# Nanobody swaps against a Eubacteriales UVR domain-containing protein

A lone histidine, set between arginines along a helix, was the most distinctive residue of this site on a UVR domain-containing protein from Eubacteriales. The binder was a nanobody, numbered sequentially along its chain rather than by an antibody scheme. All structures and outcomes here were computed from models of the interface, and none was measured.

Target sequence: MRAKEKEDIRKRISAINTARIASFSAGGLPVKNMDEEKGFAVGQIRVLHREMKEAIKKEDYEGAALIRNTIQVWAKKLGEN

Starting nanobody: QVQLVESGGGLVQPGGSLRLSCAASGFGFTILFMGWYRQAPGKQRELVARFYDNGSTDYADSVKGRFTISGDNAKNTVYLQMNSLKPEDTAVYYCNALIIDDSNGDRVYLYWGQGTQVTVSS

## 1. p.Tyr109Gly + p.Tyr111Ser

In the binder's CDR3, Tyr109 rested on the target's Ile21 and Pro30, and Tyr111 on its Gly28. Shrinking both was computed to be unfavorable, and the starting design was kept. The candidate could not be placed reliably, perhaps because too much aromatic surface had gone.

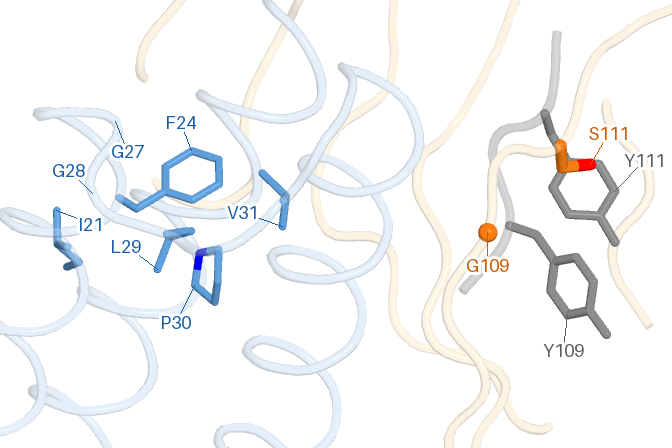
The p.Tyr109Gly + p.Tyr111Ser swaps near target Ile21, Gly28 and Pro30, with old side chains gray, new ones orange and target residues blue. Here and below, any dashes link polar atoms that lie close in one sampled model; the text counts only contacts that most of the models share.

## 2. p.Asp53Asn

Asp53 in CDR2 lay against the target's Arg68 and formed a salt bridge with it. The neutral amide was computed to be favorable, making this the best design so far. Asn53 still touched Arg68, but the salt bridge was gone, as was a hydrogen bond from binder Tyr37 to the backbone of target Gly79. These contacts did not explain the gain.

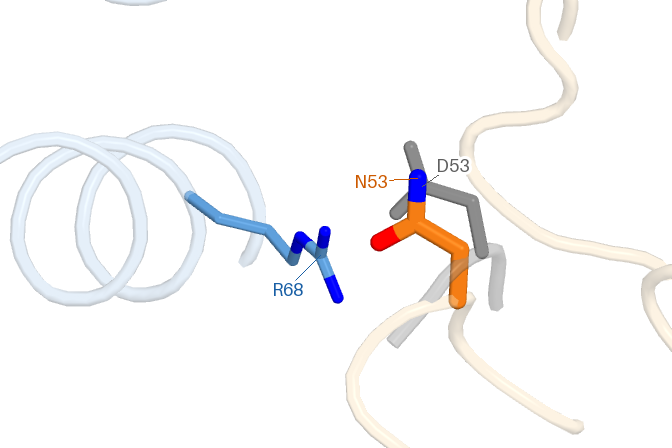
The p.Asp53Asn swap beside target Arg68.

## 3. p.Leu32Ser + p.Leu98Val

Leu32 in CDR1 touched the target's Ile45, Ile71 and Ala75, while Leu98 in CDR3 met its Ala75 and Leu78. This pair was computed to be strongly unfavorable and was dropped. No dependable binding mode emerged. Serine is polar and valine shorter than leucine, so either could have left the hydrophobic patch poorly covered.

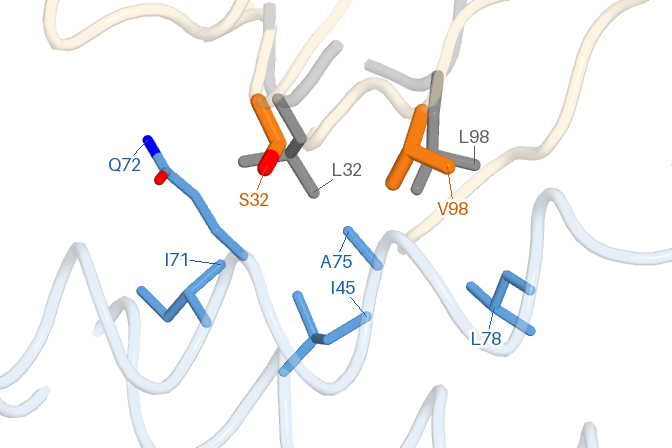
The p.Leu32Ser + p.Leu98Val swaps among target Ile45, Ile71, Ala75 and Leu78.

## 4. p.Phe33Trp + p.Tyr52Ser

Phe33 in CDR1 covered the target's Ala75 and Gly79, and Tyr52 in CDR2 lay along its Gln72 and Lys76. Together the swaps were computed to be strongly favorable, and both entered the best design so far.

Trp33 kept the old contacts and added a hydrogen bond to the Ala75 backbone, using a ring NH that phenylalanine lacks. Ser52 touched and hydrogen-bonded to Gln72. The binder's Arg50 and Ser56 now reached Lys76, possibly through space the tyrosine had vacated, although binder Leu32 lost target Ile45. Neither swap could be credited alone.

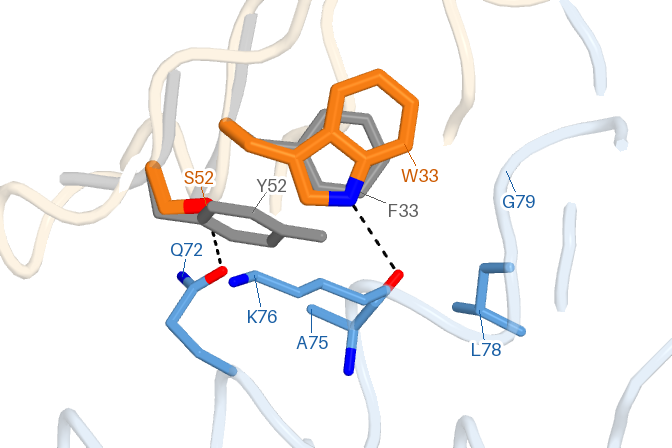
The p.Phe33Trp + p.Tyr52Ser swaps near target Gln72, Ala75, Lys76 and Gly79, with the old binder overlaid on the new pose.

## 5. p.Ile100Asp + p.Asp106Tyr

In CDR3, Ile100 leaned on the target's His49. Binder Asp106 touched target Arg46, bonded to it through its own backbone and formed a salt bridge with Lys53. The computed effect was strongly unfavorable, so neither swap was kept. The complex could not be modelled with confidence; a charge in place of isoleucine or a bulky ring in place of aspartate might have been responsible.

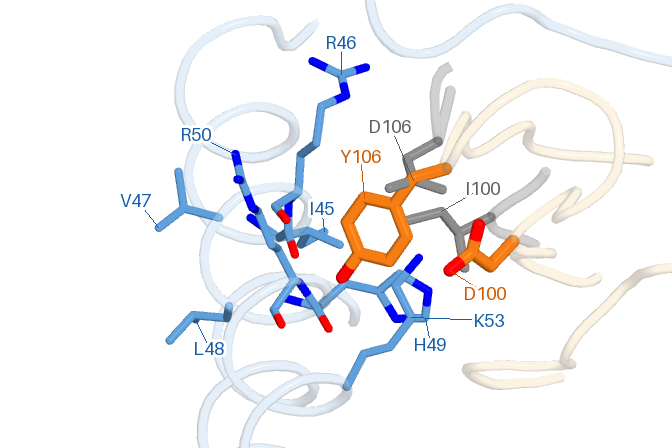
The p.Ile100Asp + p.Asp106Tyr swaps near target Arg46, His49 and Lys53, with the candidate overlaid on the earlier pose.

## 6. p.Tyr109Leu

By this stage, Tyr109 in CDR3 sat against the target's strand residues Val31 and Asn33. Leucine was computed to be about neutral, and the tyrosine stayed. Leu109 reached the same residues, suggesting that a sizeable nonpolar side chain sufficed without a ring or hydroxyl.

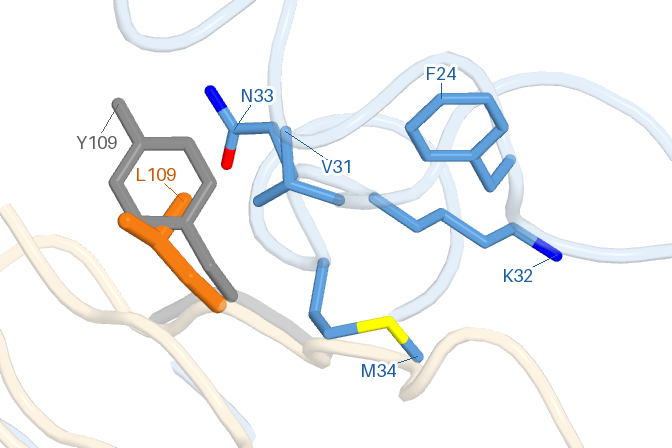
The p.Tyr109Leu swap beside target Val31 and Asn33.

## 7. p.Leu110Asp

Leu110 in CDR3 made a backbone-to-backbone hydrogen bond with the target's Lys32 and nestled against its Met34. Aspartate here was computed to be strongly unfavorable and was set aside. Asp110 only grazed target Val31 and Lys32, and the binder moved, with Leu32 and Trp33 losing contact and hydrogen bond, respectively, to target Ala75. A carboxylate probably suited neither the methionine surface nor the strand-like pairing.

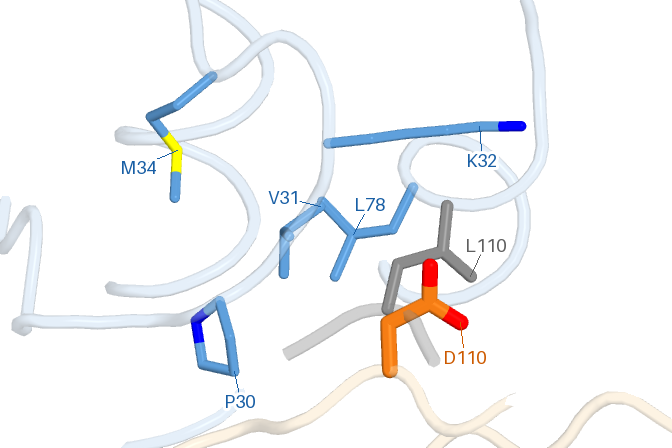
The p.Leu110Asp swap near target Val31, Lys32 and Met34.

## 8. p.Gly105Asp + p.Asp106Leu

Gly105 and Asp106 in CDR3 both hydrogen-bonded through their backbones to the target's Arg46. Asp106 also touched that arginine and paired with target Lys53. The combination, computed to be favorable, became the best design so far.

The binder resettled with both backbone bonds intact. Leu106 gave up the salt bridge but spread across target Arg46, His49 and Arg50, plausibly because arginine stems and a histidine ring offer nonpolar surface. Asp105 may have preserved a useful negative charge near this basic helix, though the two contributions were not separated.

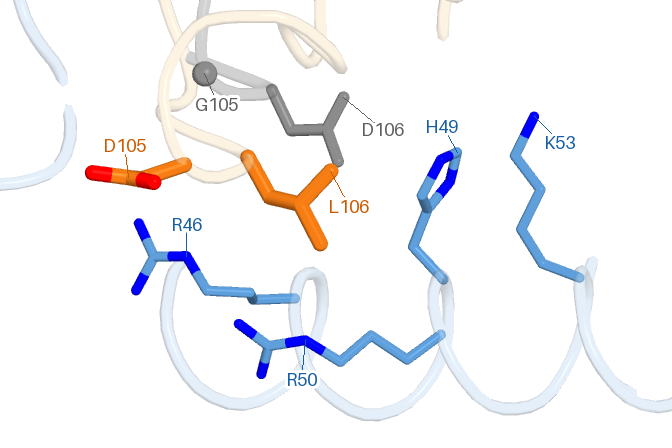
The p.Gly105Asp + p.Asp106Leu swaps along target Arg46, His49, Arg50 and Lys53.

## 9. p.Ile100Gln

Ile100 in CDR3 still rested against the target's His49. Glutamine was computed to be strongly unfavorable, and isoleucine was retained. As with the candidate containing Asp100, the binder's placement was uncertain. This single swap suggested that the position needed a nonpolar side chain, since even an uncharged polar one served poorly.

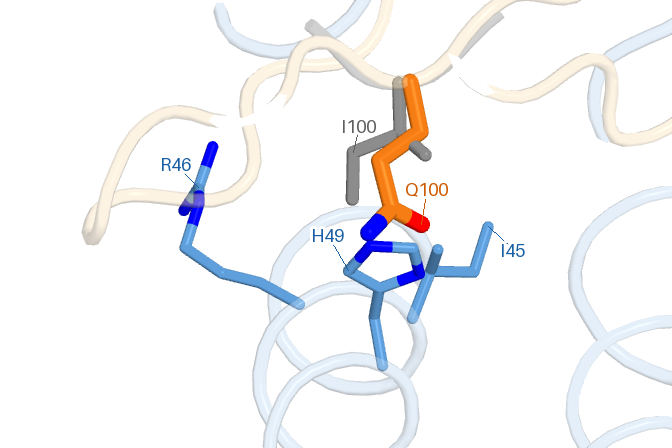
The p.Ile100Gln swap near target Ile45, Arg46 and His49, with the candidate overlaid on the earlier pose.

## 10. p.Leu98Phe + p.Leu106His

Within CDR3, Leu98 touched the target's Ala75 and Leu78, and Leu106 spanned its Arg46, His49 and Arg50. Introducing both rings was computed to be strongly unfavorable; the leucines stayed.

Phe98 reached only Leu78. His106 kept the backbone bond to Arg46 but lay against His49 alone. The binder shifted, and its Val108 came away from target Met34. Either ring may have fitted less snugly than leucine.

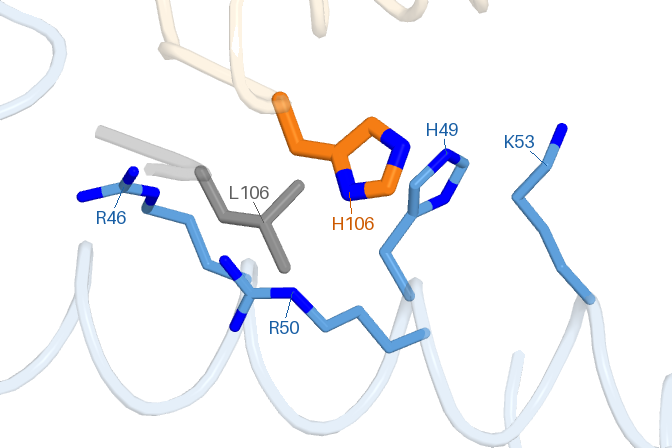
The p.Leu106His swap beside target Arg46, His49 and Arg50.

## 11. p.Asn53Trp + p.Tyr111Phe

Asn53 in CDR2 touched the target's Arg68 and by now hydrogen-bonded to its Gln72, while Tyr111 in CDR3 met target Val31. A strongly unfavorable result was computed, and the candidate went no further.

Trp53 contacted target Met52 and Arg68 without the Gln72 bond, and binder Thr30 lost target His49. Phe111 still met Val31. Tryptophan's bulk seemed the likelier cause, although the missing tyrosine hydroxyl could not be ruled out.

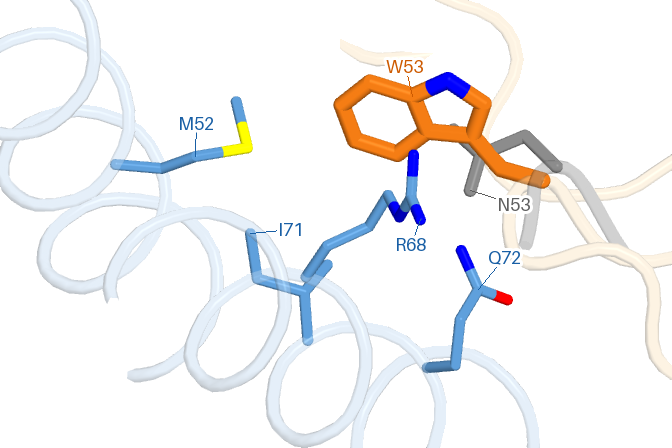
The p.Asn53Trp swap near target Met52, Arg68 and Gln72, with the old binder overlaid on the new pose.

## 12. p.Leu98Tyr

Leu98 in CDR3 bridged the target's Ala75 and Leu78. Tyrosine was computed to be strongly unfavorable and was not adopted.

Tyr98 touched Leu78 and hydrogen-bonded to its backbone but, like phenylalanine, missed Ala75. The binder moved, picking up contacts with target Arg20 while framework residues Tyr37 and Arg45 let go of target Glu80. The ring was probably too large for this spot, and its new hydrogen bond did not compensate.

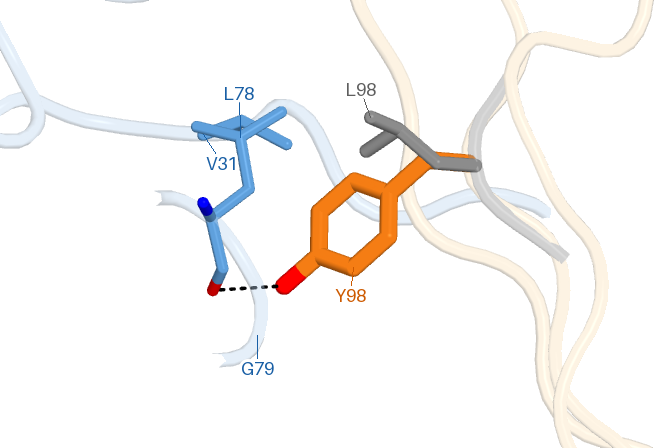
The p.Leu98Tyr swap near target Val31, Leu78 and Gly79, with the old binder overlaid on the new pose.

## 13. p.Ser52Tyr + p.Asn53Asp

Ser52 and Asn53 in CDR2 both hydrogen-bonded to the target's Gln72, and Asn53 also touched its Arg68. Restoring the starting residues was computed to be strongly unfavorable, leaving the best design so far unchanged.

Asp53 kept both contacts without regaining a salt bridge. Tyr52 again lay along target Gln72 and Lys76, the binder shifted, and its Arg50 and Ser56 lost Lys76. This fitted the idea that a small residue at 52 made room for its neighbors, though the aspartate may have shared the cost.

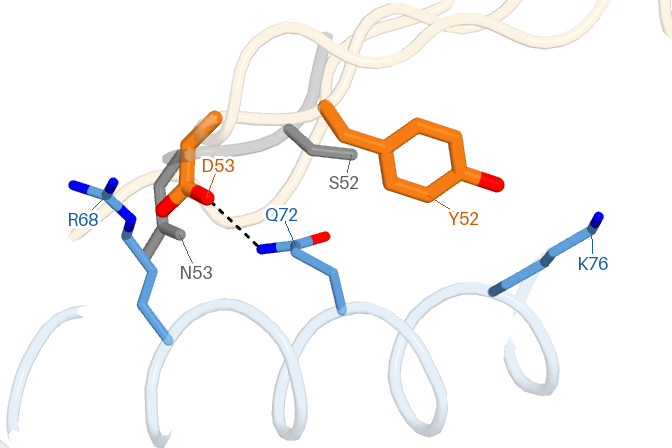
The p.Ser52Tyr + p.Asn53Asp swaps beside target Arg68, Gln72 and Lys76.

## 14. p.Val108Tyr

Val108 in CDR3 paired its backbone with that of the target's Met34 and sat against Met34 and Val42. The larger side chain was computed to be strongly unfavorable, so valine remained.

Tyr108 touched target Val42 and Ile45 and bonded to the Arg46 backbone, while its own backbone paired with target Gly28 instead. In the altered pose, binder Asp102 lost target His49 and Lys53, and Leu106 lost its bond to Arg46. The ring apparently could not fit without disturbing the loop's alignment.

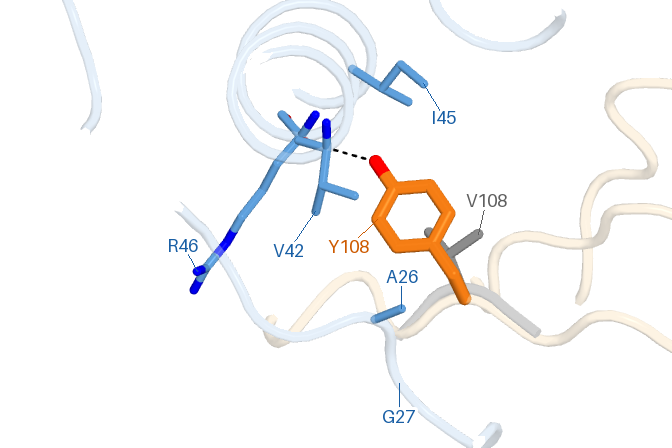
The p.Val108Tyr swap near target Val42, Ile45 and Arg46, with the old binder overlaid on the new pose.

## 15. p.Arg50Asp + p.Tyr109Phe

The binder's Arg50, in CDR2, lay against target Lys76, and Tyr109 in CDR3 against target Val31 and Asn33. These swaps were computed to be strongly unfavorable and were discarded. No trustworthy arrangement was found. Since position 109 had tolerated leucine, the charge reversal was the likelier cause, even beside a lysine, but it was not tested alone.

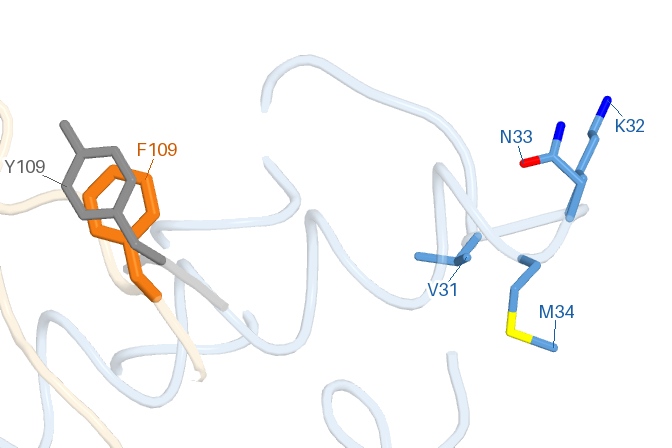
The p.Tyr109Phe swap beside target Val31 and Asn33.

## 16. p.Asp58Glu + p.Leu98Phe

Asp58 in CDR2 formed a salt bridge with the target's Lys76, and Leu98 in CDR3 touched its Ala75 and Leu78. The pair was computed to be strongly unfavorable and was not carried forward.

Glu58 only brushed Lys76, and Phe98 again met Leu78 alone. As the binder moved, its Arg50 left Lys76 and its Val108 lost the backbone bond to target Met34. The ring at 98 was suspect given the tyrosine result, though the longer acid may also have contributed.

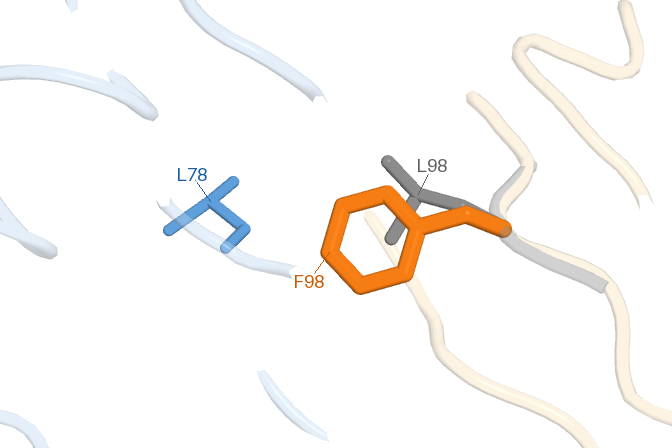
The p.Leu98Phe swap beside target Leu78, with the old binder overlaid on the new pose.

## The resulting design

Candidate 8 was the best overall, carrying p.Phe33Trp + p.Tyr52Ser + p.Asp53Asn + p.Gly105Asp + p.Asp106Leu. It was computed to be far more favorable than the start, with a confidently predicted interface.

Final nanobody: QVQLVESGGGLVQPGGSLRLSCAASGFGFTILWMGWYRQAPGKQRELVARFSNNGSTDYADSVKGRFTISGDNAKNTVYLQMNSLKPEDTAVYYCNALIIDDSNDLRVYLYWGQGTQVTVSS

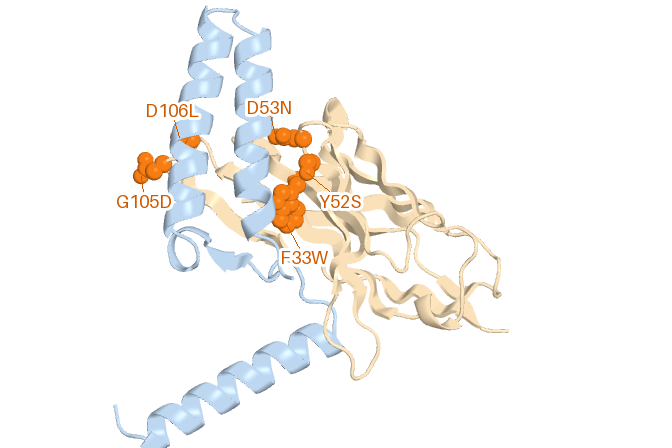
The whole final complex, with the target pale blue, the binder pale orange and side chains that differ from the start as orange spheres.

## What the target wanted from a binder

Along the target helix bearing Gln72, Ala75 and Lys76, the predictions favored binder leucines at 32 and 98, with Trp33 and a small Ser52 as a pair. Neutral Asn53 was preferred to aspartate, while binder Arg50, Ser56 and Asp58 surrounded Lys76.

Around target His49, they favored nonpolar Ile100 and the Asp105 and Leu106 pair, whose backbones held target Arg46. Along the target's strand and Met34, compact Val108 and hydrophobic Leu110 supplied backbone pairing and side-chain contact, while binder position 109 accepted tyrosine or leucine.

The clearest things to avoid, on these predictions, were a large ring at binder position 98 or 108, a polar residue at 100 and an acid at 110. Fit appeared to matter more than any single polar bond: two favorable candidates gave up a salt bridge, whereas the tyrosines at 98 and 108 each gained a hydrogen bond and displaced the binder.